The target was a metal-dependent protein hydrolase from Magnoliopsida.

Target sequence: MAFFNSQSVRFHARSWLPARSIVMECIAERFDIDPSGEIMVLKRFCPWKLHLFELEAELKVEPLIKYVLYGDERGKQWRVQAVAASPDSFESRKPLPAQWRGLRDDELSKETRISGCVFVHMSGFIGGNQTYEGALVMARTALKM

Starting minibinder sequence: QNDLEKIIEIMLRLAKQYLSPENLEQFKKLIEELRKAYKDGNDDEAEAILRFLADKIEIAMRR

A model of the two together, with the target as the first chain:
């Protein structure tokens, strides 16, 4: 086994820590988003998924986070992503409601009674709304279903 | 079309290399959903599926 020097360790820490710190802050703020603590808002684009699972375990987060809200890359819409059961899993901890799956736009907005809905995937792993407020209502509603 | 299928081919090659057989089957199901979303012009959904698939590969490669 080749030994690691301090330069190699610092390089890895610098590449990983910015995203880790962002996710840690978002976890800490989750009760400001929703009293359940089950909705997290990612306020800055970053590779959040691995950090979320690691930090939940390290910080003993309870209850586990069900939905992560984030703006799309173009900053025009918001996503509601159901957190996977584990990093490798294709199953969601709590998929978006069956009643919403496969619907889009006006049909979805009518079904949810939430303005600005864009879509919910057939498996319920992700959905979209044109606004943060709409995405938050989608997540809160999904928690009660 | 042709660009989407090239991207899919690359992703499937990586998925076969890094995902378990069980996860590969789930990955292939989502590839069909991706194709349908693109064919139907549902670009927002297609982008979300593509990103999800890319993330699964990236996670598998890092773990």
């Amino acid at each position: 086994m080749a030994f690691f020097n301090s330069q190699s360790v610092r390089f890895h820490a610098r590449s990983w820590l910015p995203a880790r710190s962002i996710v840690m802050e978002c976890i800490a703020e989750r009760f400001d988003i929703d009293p359940s603590g089950e909705i997290m808002v990612l306020k800055r684009f970053c590779p959040w998924k691995l950090h979320l699972f690691e930090l939940e375990a390290e910080l003993k987060v309870e209850p586990l986070i069900k939905y992560v809200l984030y703006g799309d890359e173009r900053g025009k819409q918001w996503r509601v992503q159901a957190v996977a059961a584990s990093p490798d899993s294709f199953e969601s901890r709590k998929p978006l409601p069956a009643q919403w799956r496969g619907l889009r736009d006006d049909e979805l907005s009518k079904e949810t009674r939430i303005s600005g809905c864009v879509f919910v995937h057939m498996s319920g792993f992700i959905g979209g709304n044109q606004t943060y407020e709409g995405a938050l209502v989608m997540a809160r509603t999904a928690l009660k279903m | 079309q042709n660009d989407l299928e090239k991207i899919i081919e690359i992703m499937l090659r990586l998925a076969k290399q890094y995902l378990s057989p069980e996860n590969l089957e789930q990955f292939k199901k989502l590839i069909e959903e991706l194709r349908k979303a693109y064919k139907d012009g549902n670009d927002d959904e297609a982008e979300a599926i593509l990103r999800f698939l890319a993330d699964k590969i990236e996670i598998a490669m890092r773990r």

All structures and binding outcomes below were computed rather than measured.

## Trial 1

The E33→H, E45→F, K56→N variant was predicted to interact far more weakly than the starting design. Originally, binder E45 formed a salt bridge with target R104, while binder K56 hydrogen-bonded to the backbone of target P87 and S89 and lay against F90. Binder E33 only grazed target H121. The variant could not be placed reliably on the target. Losing the charge at 45 or the reach of lysine at 56 may have been responsible.

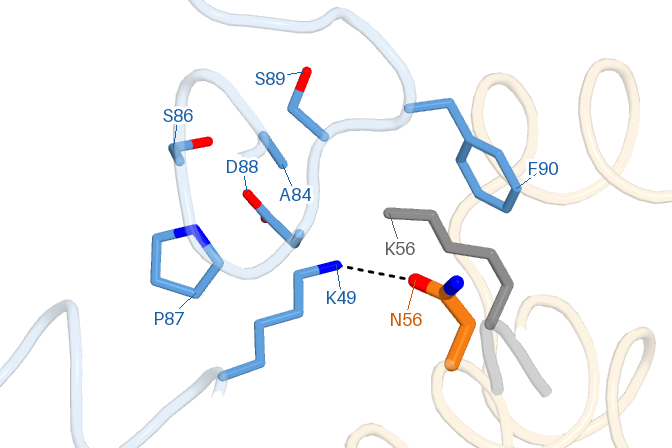
Binder K56→N near target P87, S89 and F90, with the old side chain in gray, the new one in orange and target residues in blue. In every panel, a dashed line is a polar contact in that particular model; a bond that most other predictions lack is treated as absent in the text.

## Trial 2

The Q26→K and F52→E substitutions boosted predicted affinity. On binder helix 2, K26 kept the contact with target F90 and added a salt bridge to E91. On helix 3, binder F52 had rested against target F90 and F125. Glutamate retained the F125 contact, paired with target K49 and hydrogen-bonded to Q81. The new polar interactions apparently outweighed the loss of F90 packing by binder positions 30 and 52. Both substitutions were carried forward in the current lead.

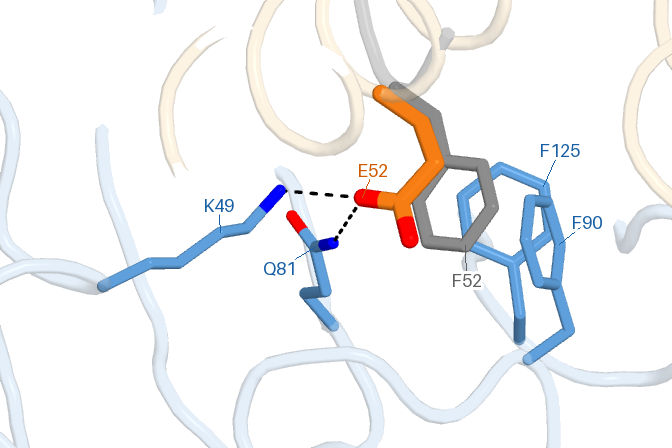
Binder F52→E with target K49, Q81, F90 and F125.

## Trial 3

When E33→A and I59→V were applied, predicted binding stayed flat, and neither was kept. Binder position 33 remained marginal to the interface, and V59 reached target P87 as isoleucine had. Binder E47 lost its salt bridge to target R74, and binder R62 its contact with target L50, suggesting that neither interaction was essential.

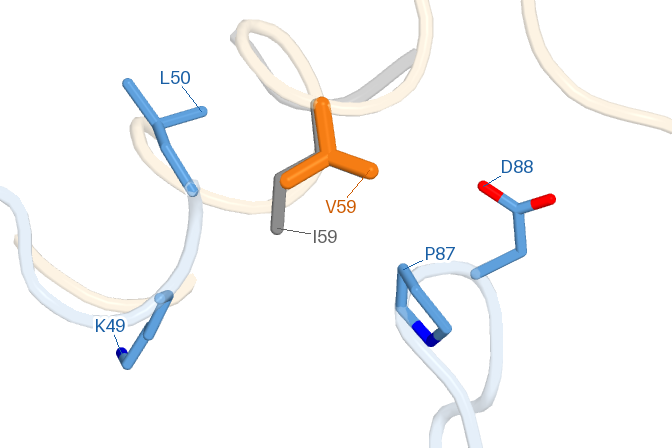
Binder I59→V near target L50 and P87.

## Trial 4

With K26→R, F27→V and D55→R, modelled binding suffered greatly. Binder R26 and V27 preserved the contacts of their predecessors. Binder D55, on helix 3, had formed a salt bridge with target K49, whereas arginine merely lay against target H12, P47 and K49. Replacing an acid with a base beside that lysine was the likeliest cause, although it was not tested alone.

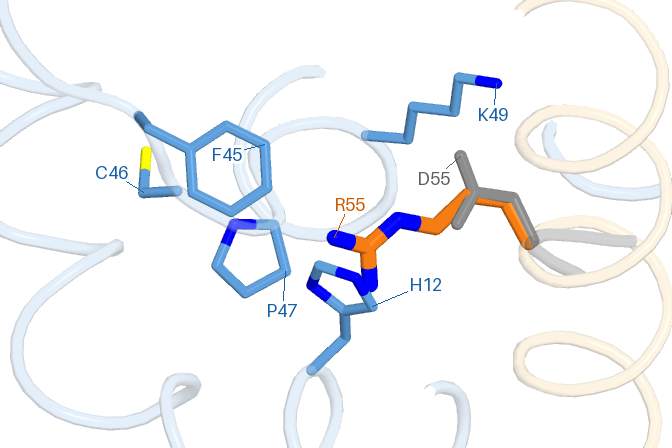
Binder D55→R near target H12, P47 and K49, with the old binder overlaid on the new pose.

## Trial 5

For the E33→K, R51→G variant, predicted affinity was far lower than for the current lead. Binder K33, like glutamate, only brushed target H121, and G51 gave up the arginine's contact with target F45. These small changes did not explain so large a drop. Glycine may have destabilized helix 3, or lysine may have been unsuitable at 33.

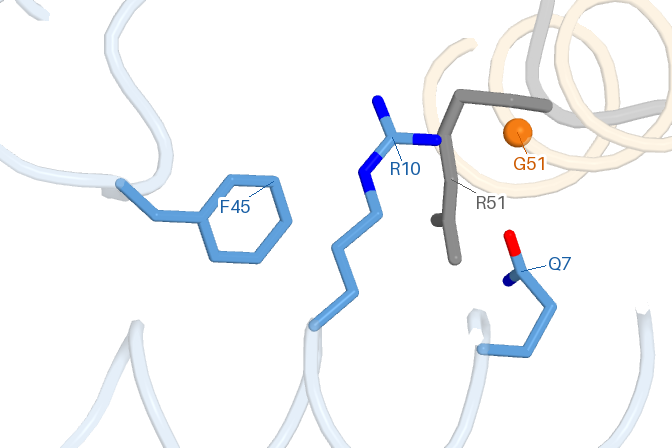
Binder R51→G with target Q7, R10 and F45.

## Trial 6

The next variant combined I10→V, M11→L and N42→H, which tended to leave predicted binding alone. Binder positions 10 and 11, on helix 1, had no consistent target partner before or after. In a binder loop, H42 stayed against target R104 without the asparagine's hydrogen bond, which therefore seemed dispensable. The current lead was retained.

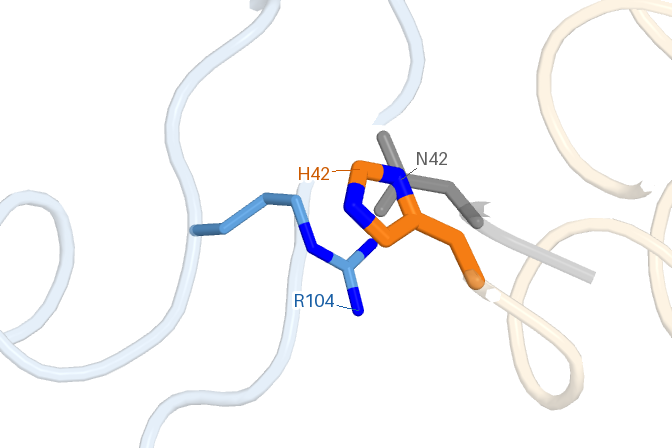
Binder N42→H beside target R104.

## Trial 7

The modelled interaction of the F27→H, E52→D variant lost strength against the current lead. Binder H27 still touched target F90, and binder D52 still engaged target K49, Q81 and F125, so these contacts did not explain the decline. Histidine may have been too polar a partner for F90, or the shorter acid may have had poorer geometry.

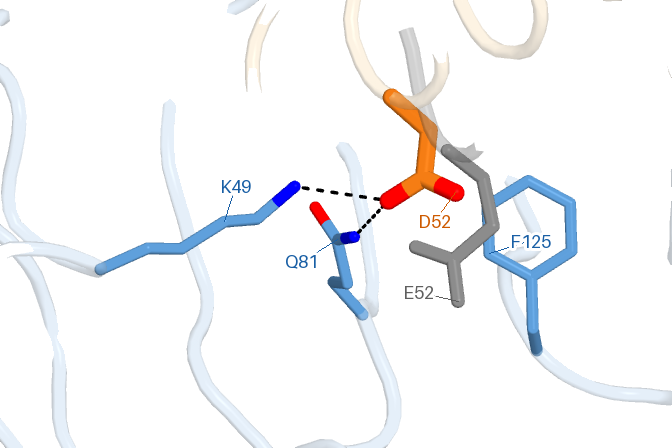
Binder E52→D with target K49, Q81 and F125.

## Trial 8

The E33→I and E47→K substitutions compromised predicted affinity. Binder I33 made fuller contact with target H121 than glutamate had. Binder E47, on helix 3, had paired with target R74 while lying near the acidic D72. Lysine instead touched target F3 and brought a positive charge close to R74. The effect of this charge reversal could not be separated from that of a nonpolar group against H121.

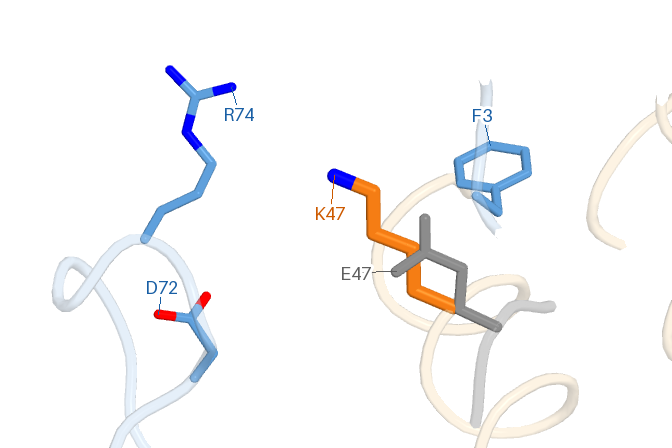
Binder E47→K with target F3, D72 and R74.

## Trial 9

When N23→Q, D55→L and R63→T were introduced, predicted binding fell sharply and the binder shifted. Binder Q23 lacked the asparagine's hydrogen bond to the backbone of target D88. Binder L55 remained against target K49 but could not form a salt bridge, and the terminal T63 no longer reached target P87. As in trial 4, removal of D55 accompanied a large decline, although the other losses may have contributed.

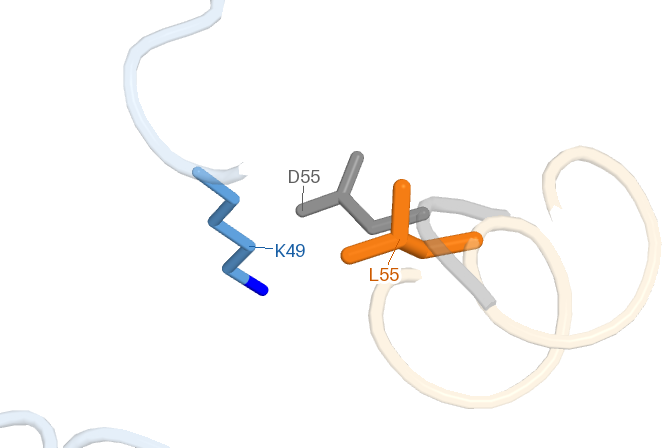
Binder D55→L beside target K49.

## Trial 10

With E33→D, N42→H and E47→R, predicted binding improved. Whereas binder E33 had only skimmed target H121 and M122, the shorter aspartate on helix 2 settled against H121 and hydrogen-bonded to it. Binder H42 touched target R104 without the earlier hydrogen bond. Binder R47 lost the salt bridge to target R74 but lay against it despite their like charges. The new bond to H121 was the most plausible source of the gain, though no variant isolated it. All three substitutions entered the current lead.

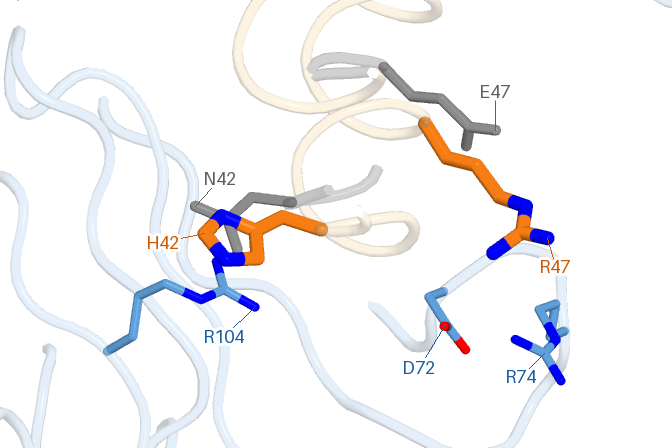
Binder E47→R and N42→H with target D72, R74 and R104.

## Trial 11

For the E52→V, K56→E, R62→Q variant, computed affinity was lower than for the current lead. Binder V52 kept target F125 but lost the polar bonds to K49 and Q81. In a shifted pose, binder E56 paired with target K49 and forfeited the backbone hydrogen bond to S89. Binder Q62 kept target W16 but lost L50. The relocated salt bridge apparently did not make up for these losses.

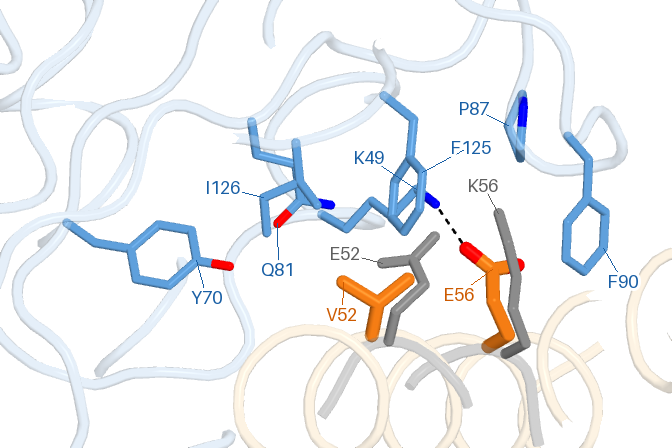
Binder K56→E and E52→V near target K49, Q81, F90 and F125.

## Trial 12

This trial combined I10→T, D44→Y and K56→D, which tended to worsen modelled binding and moved the binder. Binder position 10 remained outside the interface. On helix 3, binder Y44 touched target Q77 without the hydrogen bond that aspartate had made. Binder D56 stayed against target F90 but lost the bond to the S89 backbone. Either missing hydrogen bond could have mattered.

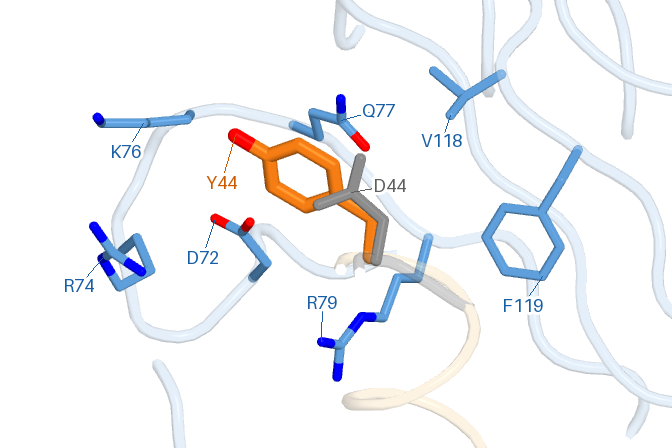
Binder D44→Y near target D72, Q77, V118 and F119.

## Trial 13

The predicted interaction of the R47→M, E58→D variant kept the strength of the current lead, which was retained. Binder M47 left target R74 and only grazed E73, while neither acid at binder position 58 engaged the target consistently. This suggested that arginine at 47 was not itself needed for the gain in trial 10.

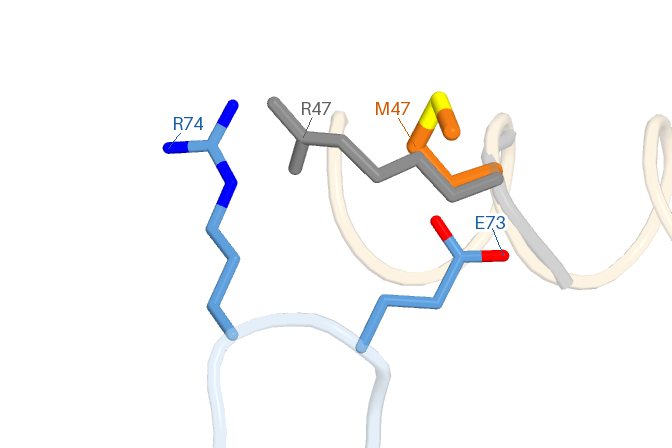
Binder R47→M with target E73 and R74.

## Trial 14

The R51→Q, I57→V and R62→A substitutions spared predicted affinity but were not adopted. Binder Q51 lost the arginine's salt bridge to target E73, and binder A62 no longer reached target W16 or L50. Position 57 had no steady partner in either form. Both arginines thus appeared dispensable, so the decline in trial 5 more probably reflected glycine itself or K33.

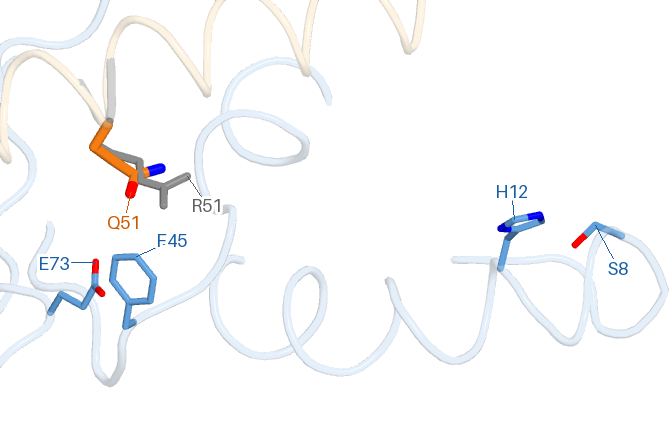
Binder R51→Q near target F45 and E73.

## Trial 15

When Y18→G, E58→M and R62→M were applied, computed binding stayed level, and the current lead stood. Binder position 18, on helix 1, lay outside the interface. Both methionines touched target L50, a new contact for position 58, while position 62 lost target W16. More hydrophobic side chains at this end of helix 3 seemed to offer no net benefit.

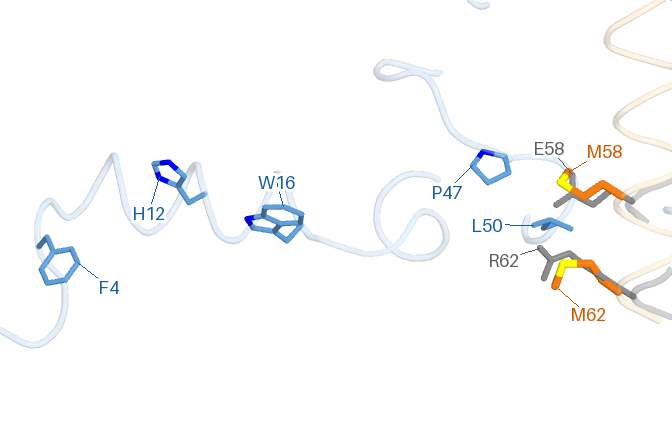
Binder E58→M and R62→M near target W16 and L50.

## Trial 16

With S20→T and E58→A, predicted binding was essentially unaffected, and neither was kept. Binder position 20, in a loop, and position 58, on helix 3, made no lasting contact with the target before or after, which probably explained their tolerance.

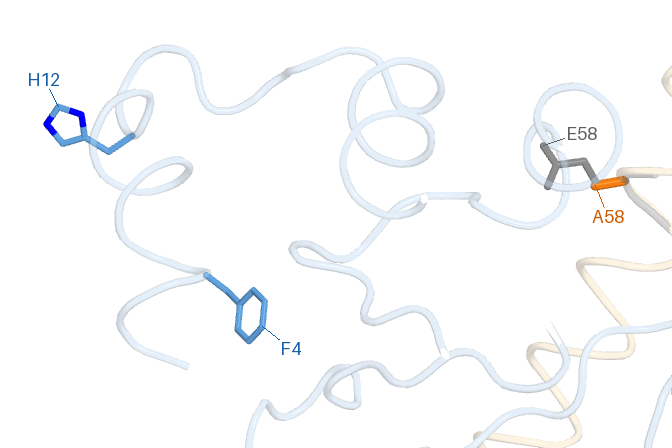
Binder E58→A with target F4 and H12.

## Trial 17

For the E45→Q, I57→V, I59→L variant, expected affinity was similar to that of the current lead, which was retained. Binder Q45 lost the salt bridge to target R104 but kept F119 and added H121. Binder L59 moved from target P87 to K49 and L50, and V57 remained uninvolved. The tolerated loss of the R104 salt bridge argued against that loss alone explaining trial 1.

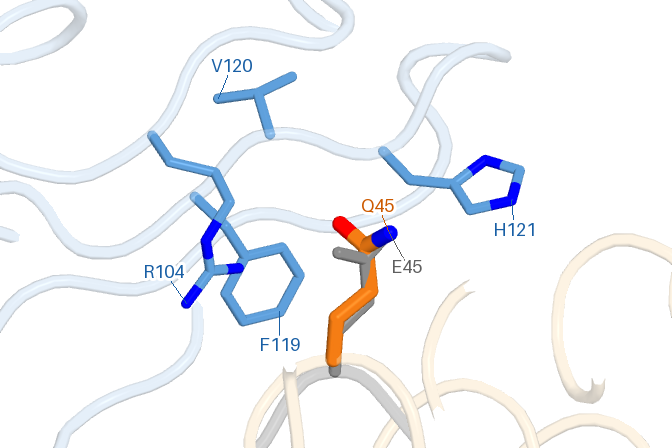
Binder E45→Q near target R104, F119 and H121.

## Trial 18

The next variant carried N23→K, E52→K and R62→E, which tended to weaken predicted binding. Binder K23 exchanged a backbone hydrogen bond to target D88 for a salt bridge with that residue, and binder E62 largely withdrew from target W16 and L50. Binder K52 hydrogen-bonded to the backbone of target F90 but lost K49 and Q81. Since position 62 had tolerated other changes, charge reversal at 52, near target K49, was a likely contributor.

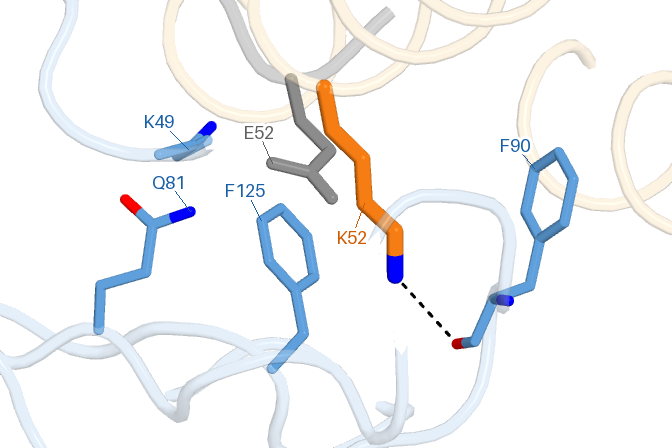
Binder E52→K with target K49, Q81, F90 and F125.

## Trial 19

When N23→M, R51→S and K56→E were introduced, predicted binding went down. Binder M23 lay along target D88, S89 and F90 without the asparagine's hydrogen bond, and binder S51 lost the salt bridge to target E73. Binder E56 kept target F90 but, lacking lysine's donor group, lost the bond to the S89 backbone. The two missing hydrogen bonds to this target loop offered a plausible explanation.

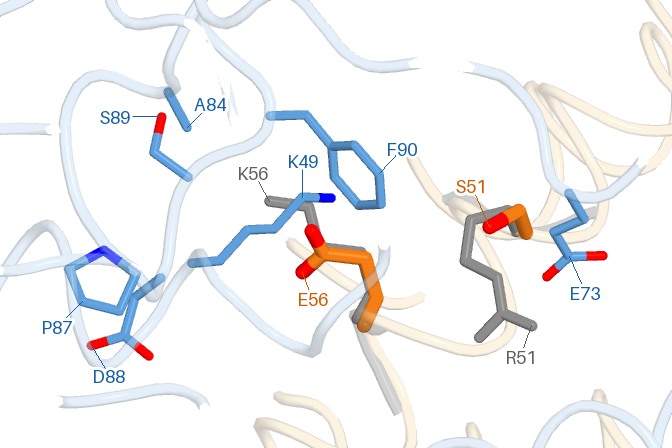
Binder K56→E and R51→S near target E73, S89 and F90.

## Final design and interface preferences

The best design came from trial 10. It carried Q26→K, E33→D, N42→H, E47→R and F52→E, and was predicted to bind far better than the starting design, with a confidently modelled interface.

Final sequence: QNDLEKIIEIMLRLAKQYLSPENLEKFKKLIEDLRKAYKDGHDDEARAILRELADKIEIAMRR

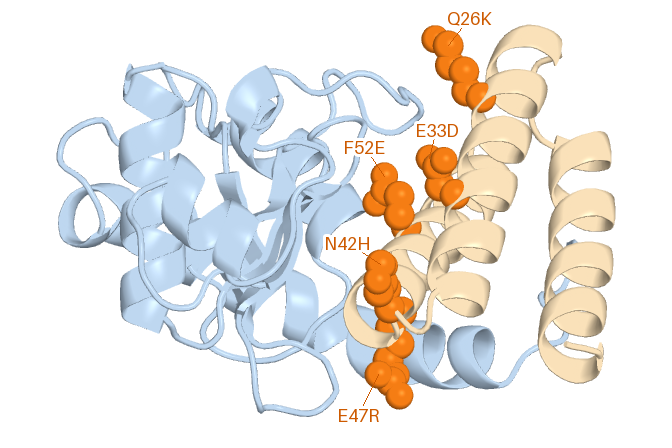
The final complex, with the target in pale blue, the binder in pale orange and side chains that differ from the start as orange spheres.

Because substitutions were always made in groups, preferences at single positions remained inferences. The predictions favored acids at binder positions 52 and 55 to pair with target K49, with glutamate at 52 also reaching target Q81 and F125. They also favored surrounding target F90 with binder N23, K26, F27 and K56. Of these, N23 and K56 supplied hydrogen bonds to the target loop's backbone, F27 an aromatic surface, and K26 a positive charge for target E91. Aspartate was favored at binder position 33, facing target H121, and binder D44 may have helped through its bond to target Q77. Binder A48 and I49 provided nonpolar contacts with target I126 and H121 but were never varied.

Binder positions 42, 45, 47, 51, 57–59 and 62 each accepted at least one substitution with little predicted effect. The predictions disfavored variants that removed or reversed the acids facing target K49, replaced binder N23 or K56, or placed glycine at position 51 within helix 3.